The target is a bacterial nucleotidyltransferase family protein: MSARIEIPHDRIAEFCQRWRVRKMALFGSVIRDDFTPESDVDVLVEFRIGWNPGLRFFGEMPDELSQILSRKVDLNTAQDLSPYFRQEVLDEAEVIYDQA

The starting design is a 90-residue minibinder: SVVERIEKKLKELKKLLKKSDSKKKLEENKPEFKKLFDEIHADLQEFKEILKQAPKQADEELENAYNSLQDEFQDAFKVWESKVEKFKNQ

Computed backbone of the complex, before any changes:
């Protein structure tokens, strides 16, 4: 599976460094054949241990990422995923940033 | 409210887990488990949308409630998984 949108990797890396994201991945339709111009981009993030953006996770953070990707972003952590499908989503997600 | 809906369904889920005390009962209750899991997940997604639309200075208590209910749901699902594994080995 691969991303159906252009990924500005330099801008993503800068974003992840500022928001203390350790890993960012894409999942859902954006990495499948059913992605359309109207589709939201499903993004999965893992934060550095002990850090949390608080309320900005629901507004400022996804809004900024939406500007970077030029599409509406649905921002998720692993805990936000349906527990029925969580492991499958994690296994299939396309990592676009990894702090190593 | 969405919080009250989720709390009620989590109580139902926990009650269903308690009465699913054998392989046969767990299998019989599978459709009801699936319905509850799907409904609670959907209600949590609705709650997430409410948080997205709240003012930036929104009540920290609402964020804490969302995270707490999400944790409670995930914990209940793990209990369900443990029962599935336990009875598989019987």

The site on the target includes a helical stretch from L55 to E60, a strand from D74 to N76, and a run of helix and loop from Q79 to R86. It mixes hydrophobic and aromatic side chains (L55, F58, L81, P83, Y84) with acidic ones (E60, D74, D80).

All structures and binding effects here are inferred by computation, not observed. Each step changes the reference, meaning the best binder so far.

## Step 1: K34→R, K52→L, D71→E

Combining K34→R and K52→L in helix 2 with D71→E in helix 3 is inferior to the start by the score. Two changes keep their charge, while the leucine removes one. Neither design can be placed reliably on the target, so no contact explains the result.

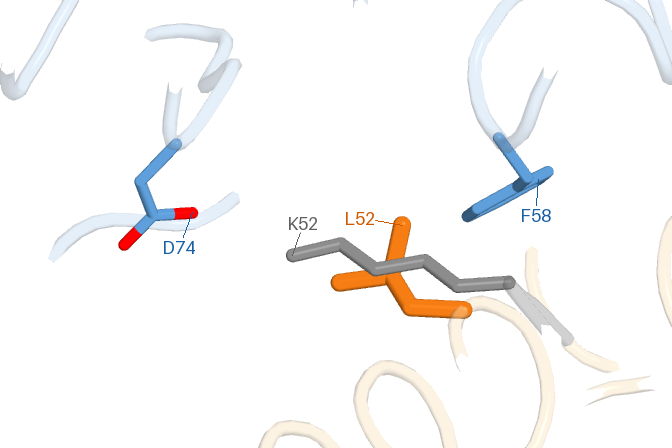
K52→L near target F58 and D74, with the old side chain gray, the new one orange and target residues blue. Here and below, any dashes link polar atoms that lie close in one sampled model; the description keeps to bonds found in a majority of the models.

## Step 2: L51→V, E63→D, Q74→S

L51→V in helix 2, together with E63→D and Q74→S in helix 3, is predicted to diminish binding. All three shorten a side chain and may cost reach, but without a dependable pose the cause stays open.

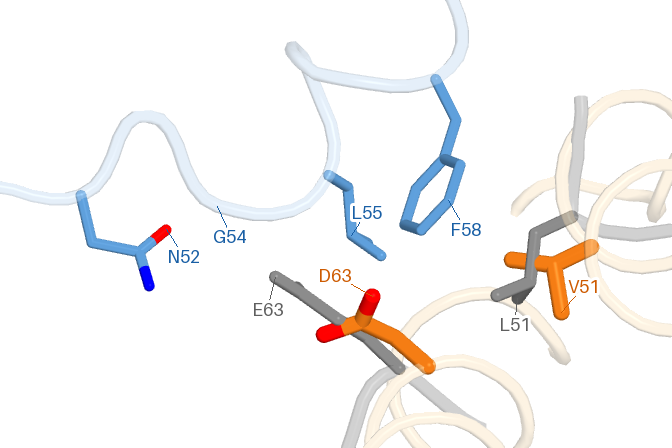
E63→D and L51→V beside target G54, L55 and F58.

## Step 3: F77→V

With F77→V in helix 3, the design is less likely to bind, by the model. Valine offers less hydrophobic surface than an aromatic ring, though again there are no trustworthy contacts to compare. The start remains the reference.

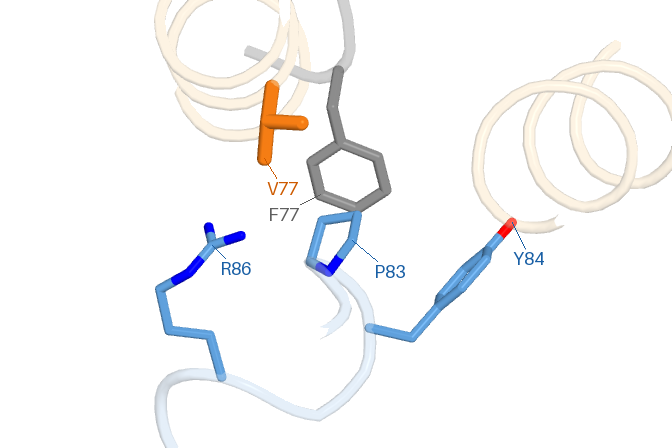
F77→V with target P83, Y84 and R86.

## Step 4: D71→R

D71→R in helix 3 is predicted to boost binding. The binder now takes a defined pose, in which R71 only grazes target Q79. So light a contact explains little, and charge may matter more: replacing an acid with a base could suit a site containing D74 and D80. This variant becomes the reference.

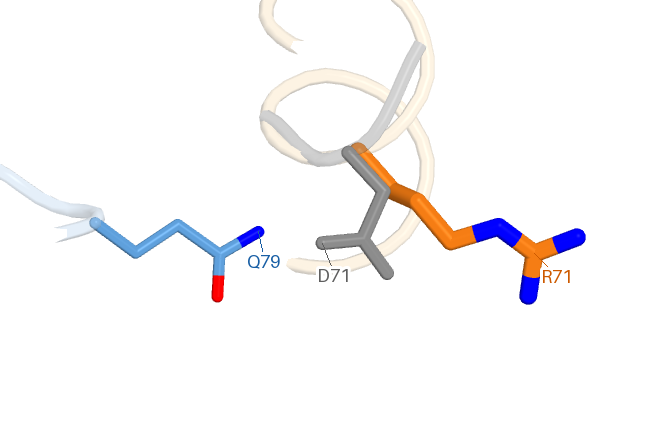
D71→R next to target Q79.

## Step 5: F37→W

F37→W in helix 2 is predicted to be very damaging. F37 rests against target Y84, whereas the tryptophan variant has no clear placement. The larger double ring may not fit where phenylalanine does, and F37 stays.

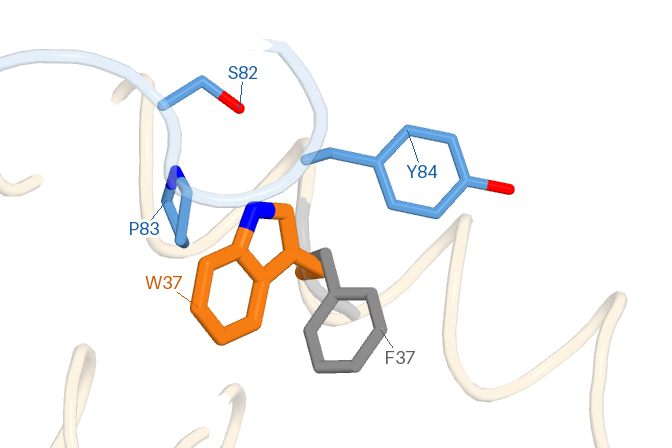
F37→W overlaid on the reference pose, with target S82, P83 and Y84.

## Step 6: P55→W

P55→W, in the loop between helices 2 and 3, is far superior by the score. Proline makes no lasting contact, while tryptophan lies across target L55, R56, G59 and E60. Glycine has no side chain, so G59 plausibly lets a broad, flat ring settle close to the target helix.

Elsewhere, binder A58 gains contact with target L55, and binder Q45 forms a hydrogen bond to the backbone of target D80. Binder E49 also no longer sits near the like charge of target D74. W55 joins R71 in the reference.

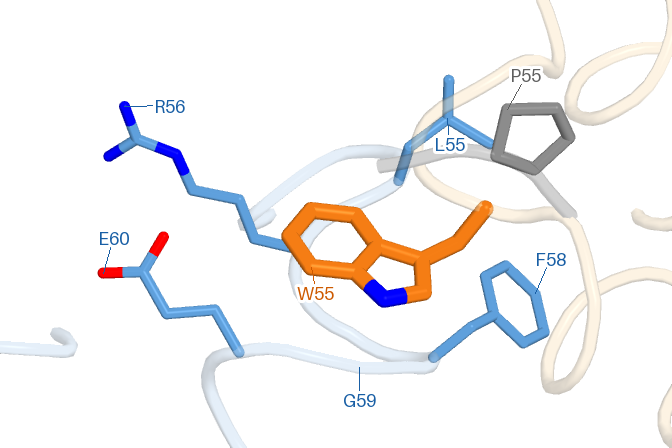
P55→W with target L55, R56, F58, G59 and E60, the old binder overlaid on the new pose.

## Step 7: K34→R, E63→L, W80→K

K34→R in helix 2, with E63→L and W80→K in helix 3, is predicted to be advantageous. R34 leans on target Y84 as the lysine did. L63 keeps the glutamate's contacts with target G54 and L55 and adds F58. K80 brushes target Y84, where W80 had no consistent contact.

Binder H41 also picks up target L81, W55 reaches target F58, and binder K48 comes against target D80 while losing a salt bridge to D74. Leucine seems a natural match for the hydrophobic patch it meets, but no single change can take the credit. All three carry forward.

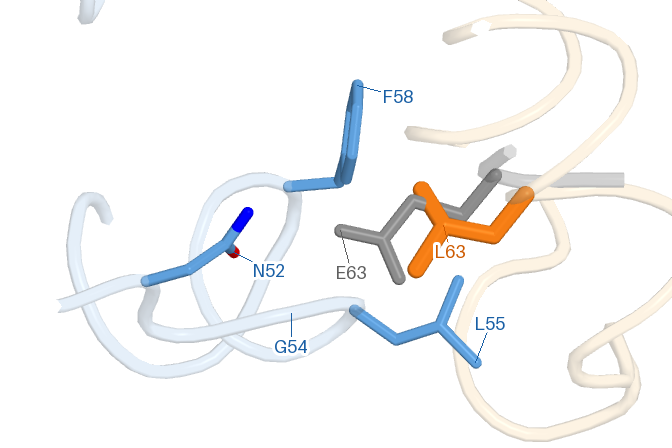
E63→L among target G54, L55 and F58.

## Step 8: W55→Y

The loop change W55→Y makes the design much less likely to bind, by the model. In the reference, W55 covers target R56, F58, G59 and E60; with tyrosine, the pose becomes uncertain. Being aromatic is apparently not enough, perhaps because one ring spans too little of this surface.

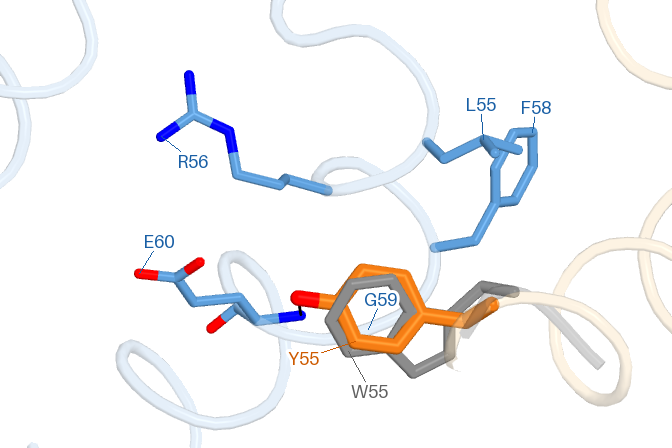
W55→Y beside target R56, F58, G59 and E60.

## Step 9: K52→F, W55→V, A58→V

K52→F in helix 2, plus W55→V and A58→V in the loop, is far inferior by the score. No convincing complex emerges. Phenylalanine cannot reproduce K52's salt bridge with target D74, V55 lacks tryptophan's breadth, and V58 adds bulk where alanine meets target L55. Any of these could contribute.

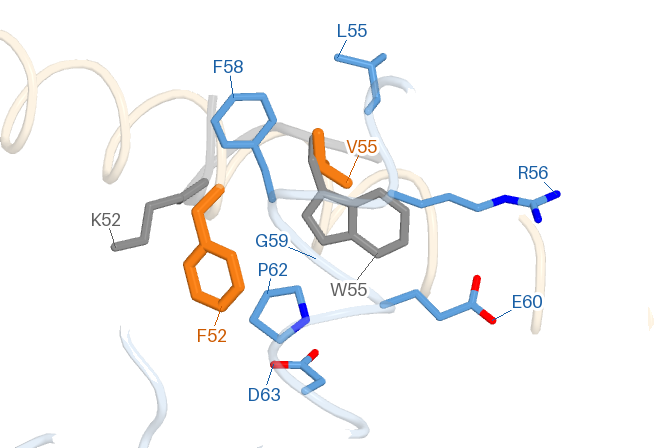
W55→V and K52→F with target L55, R56, F58, G59 and E60.

## Step 10: K80→Y

K80→Y in helix 3 is predicted to be tolerated, leaving binding about the same. Lysine and tyrosine both just skim target Y84, which suggests a position at the rim of the interface. The reference keeps K80.

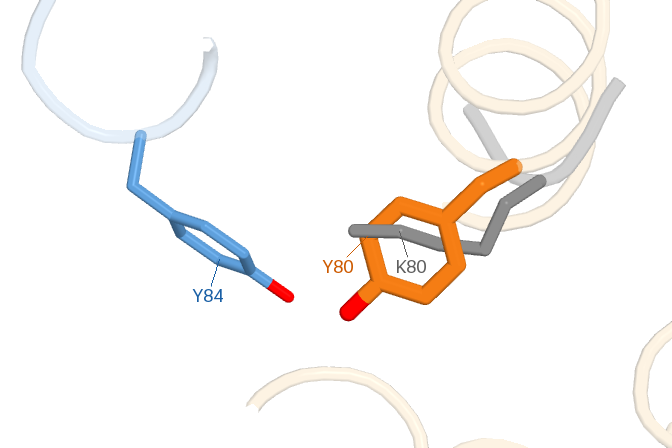
K80→Y near target Y84.

## Step 11: K48→L

K48→L in helix 2 is predicted to diminish binding sharply. K48 lies against target F58 and D80, makes a salt bridge with D80, and donates hydrogen bonds to target N76 and the backbone of L75. Leucine can supply hydrophobic surface but none of those polar bonds, a likely reason the variant loses its defined pose.

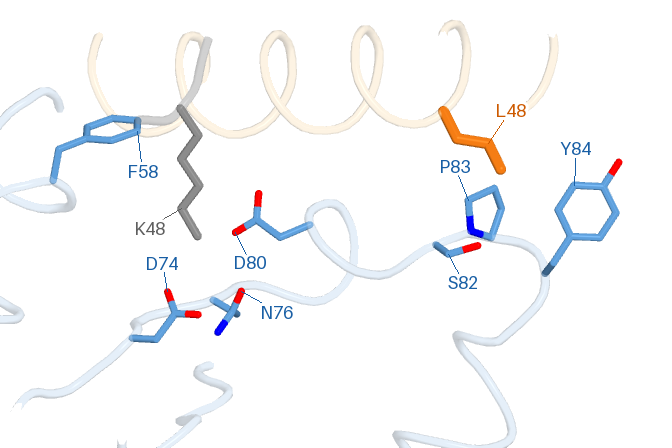
K48→L overlaid on the reference pose, with target F58, D74, N76 and D80.

## Step 12: K52→V

By the model, K52→V in helix 2 leaves the design far less likely to bind. K52 touches target F58 and pairs with the acidic D74, two jobs suited to a long carbon chain with a charged tip. Valine is short, neutral and less at home in a helix, which may be why this variant cannot be placed reliably.

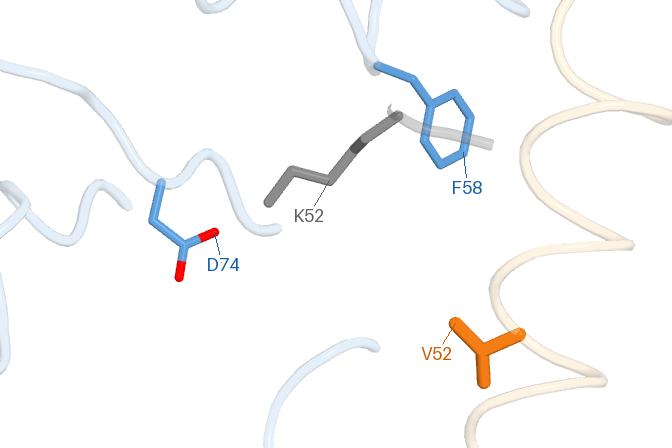
K52→V superimposed on the reference pose, near target F58 and D74.

## Step 13: W55→L

W55→L in the loop is predicted to be severely damaging. Tryptophan's contacts with target R56, F58, G59 and E60 give way to an unresolved pose. Taken with the tyrosine result, this suggests the position depends on the size and shape of the indole ring as well as its hydrophobicity.

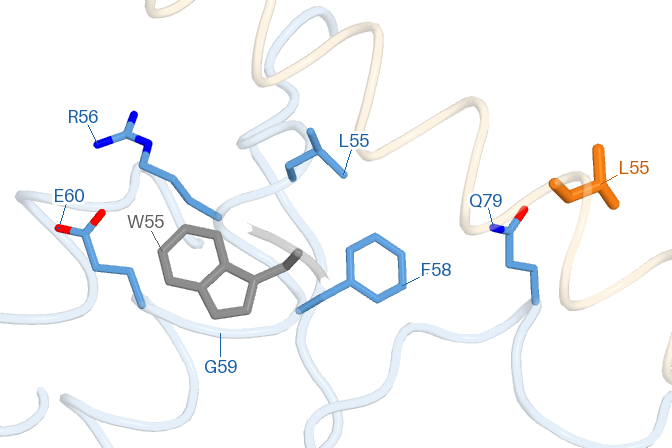
W55→L overlaid on the reference pose, with target R56, F58, G59 and E60.

## Step 14: Q70→Y

By the score, Q70→Y in helix 3 is greatly inferior. Glutamine sits against target Q79, while the tyrosine variant finds no dependable position. A rigid ring may crowd a spot that accommodates a flexible amide, although the one contact does not establish this.

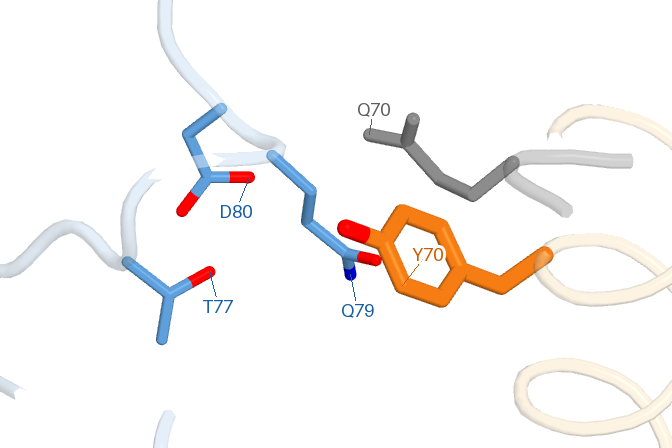
Q70→Y laid onto the reference pose, beside target T77, Q79 and D80.

## Step 15: D59→I

D59→I in the loop is predicted to diminish binding greatly. D59 has only a glancing contact with target L55, yet the pose becomes uncertain without it, so contacts do not explain the loss. Aspartate might help shape the loop that presents W55.

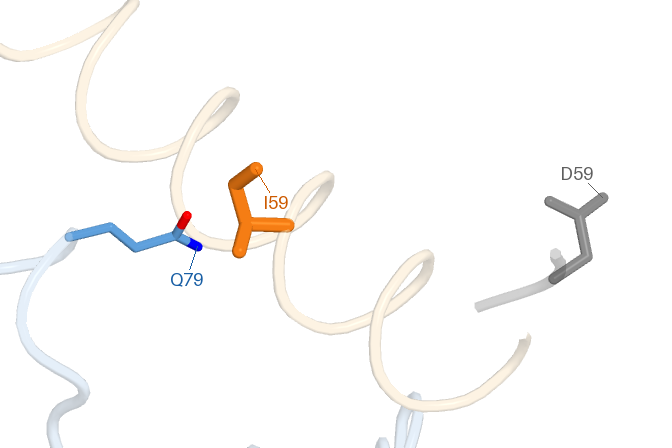
D59→I overlaid on the reference pose, with target Q79.

## Step 16: H41→F

H41→F in helix 2 is roughly level with the reference by the score. Histidine rests on target L81 and S82; phenylalanine keeps both and adds D80 without evident benefit. Ring packing seems to matter more here than histidine's polarity. H41 is retained.

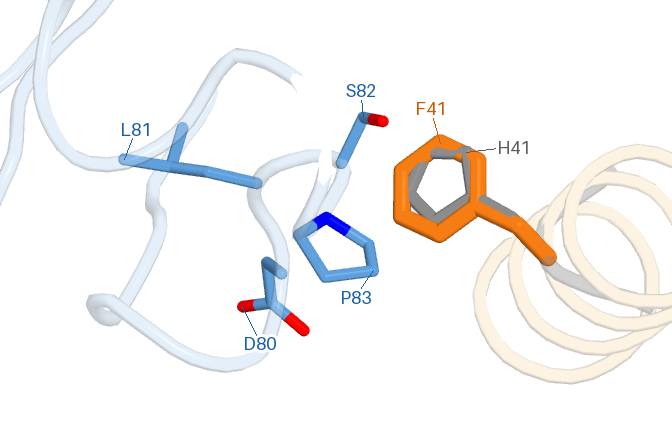
H41→F against target D80, L81, S82 and P83.

## Step 17: H41→S

At the same position, H41→S is predicted to be highly damaging. Serine is probably too small to fill the space against target L81 and S82, and the variant has no settled pose. The contrast with phenylalanine points to a need for ring-sized bulk.

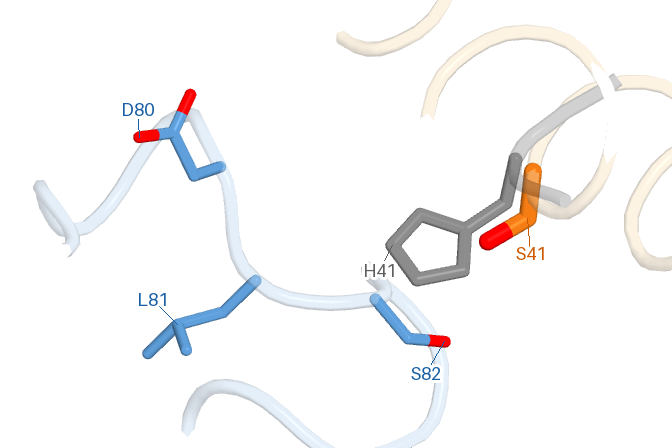
H41→S with target D80, L81 and S82.

## Step 18: K80→I

K80→I in helix 3 makes binding less likely, by the model. Isoleucine loses the faint contact with target Y84 that lysine and tyrosine share. Its shorter reach may be responsible, but such a marginal contact is a thin explanation.

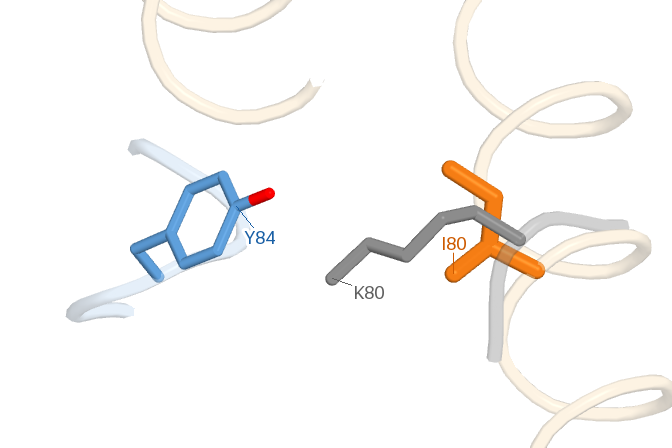
K80→I beside target Y84.

## Step 19: K48→M

K48→M in helix 2 is far inferior by the score. Methionine resembles lysine's long, flexible chain but cannot replace its bonds to target L75, N76 and D80, and no reliable pose remains. Since leucine fares similarly, the charged amino group is probably the essential part.

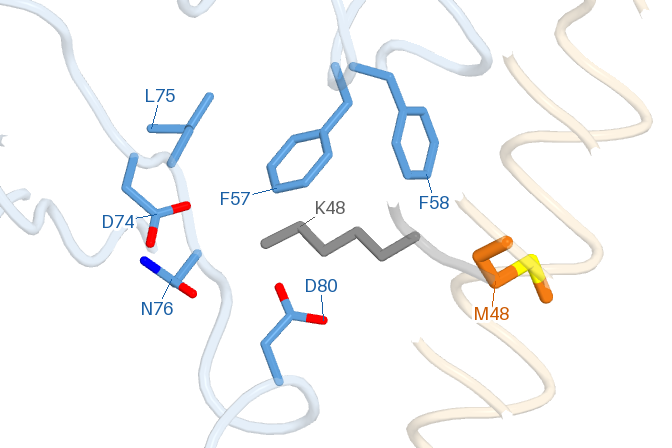
K48→M laid onto the reference pose, with target F58, L75, N76 and D80.

## The best design

The best design in the series is the reference from step 7, far superior to the start by the score and with a confidently predicted interface. It carries K34→R, P55→W, E63→L, D71→R and W80→K.

Its sequence is: SVVERIEKKLKELKKLLKKSDSKKKLEENKPEFRKLFDEIHADLQEFKEILKQAWKQADEELLNAYNSLQREFQDAFKVKESKVEKFKNQ

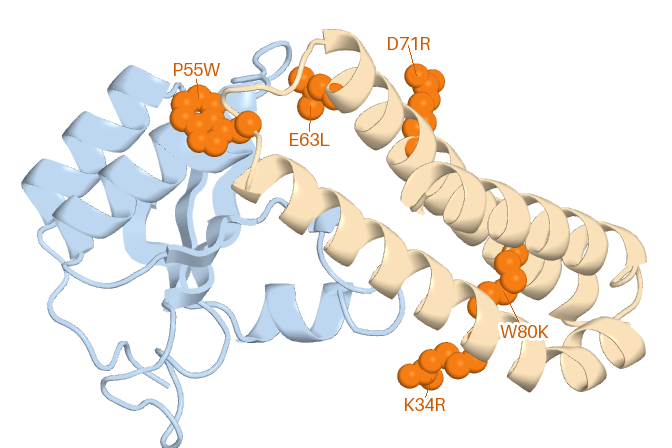
The whole final complex, with the target pale blue, the binder pale orange and side chains that differ from the start as orange spheres.

## What this target wants

Around target L55 to E60, the predictions favor broad hydrophobic cover. Binder W55 is central, supported by L51, A58 and L63. At target D74 to D80, they favor long, positive side chains: binder K48 pairs with D80 and bonds to the strand, while K52 pairs with D74, and both also lie against F58. Binder Y66 adds a hydrogen bond to target D80, Q70 meets target Q79, and Q74 bonds to target R86 and the Q79 backbone.

Along the target's L81 to Y84 loop, the modelled interface relies mostly on rings: histidine or phenylalanine at binder position 41, plus F37, F73 and F77, with R34 also against Y84. At the rim, the predictions favor arginine over aspartate at binder position 71, and lysine or tyrosine over isoleucine at 80.

They argue against shrinking binder W55 or H41, replacing K48 or K52 with hydrophobic residues, putting larger rings at 37 or 70, and exchanging the loop's D59 for isoleucine.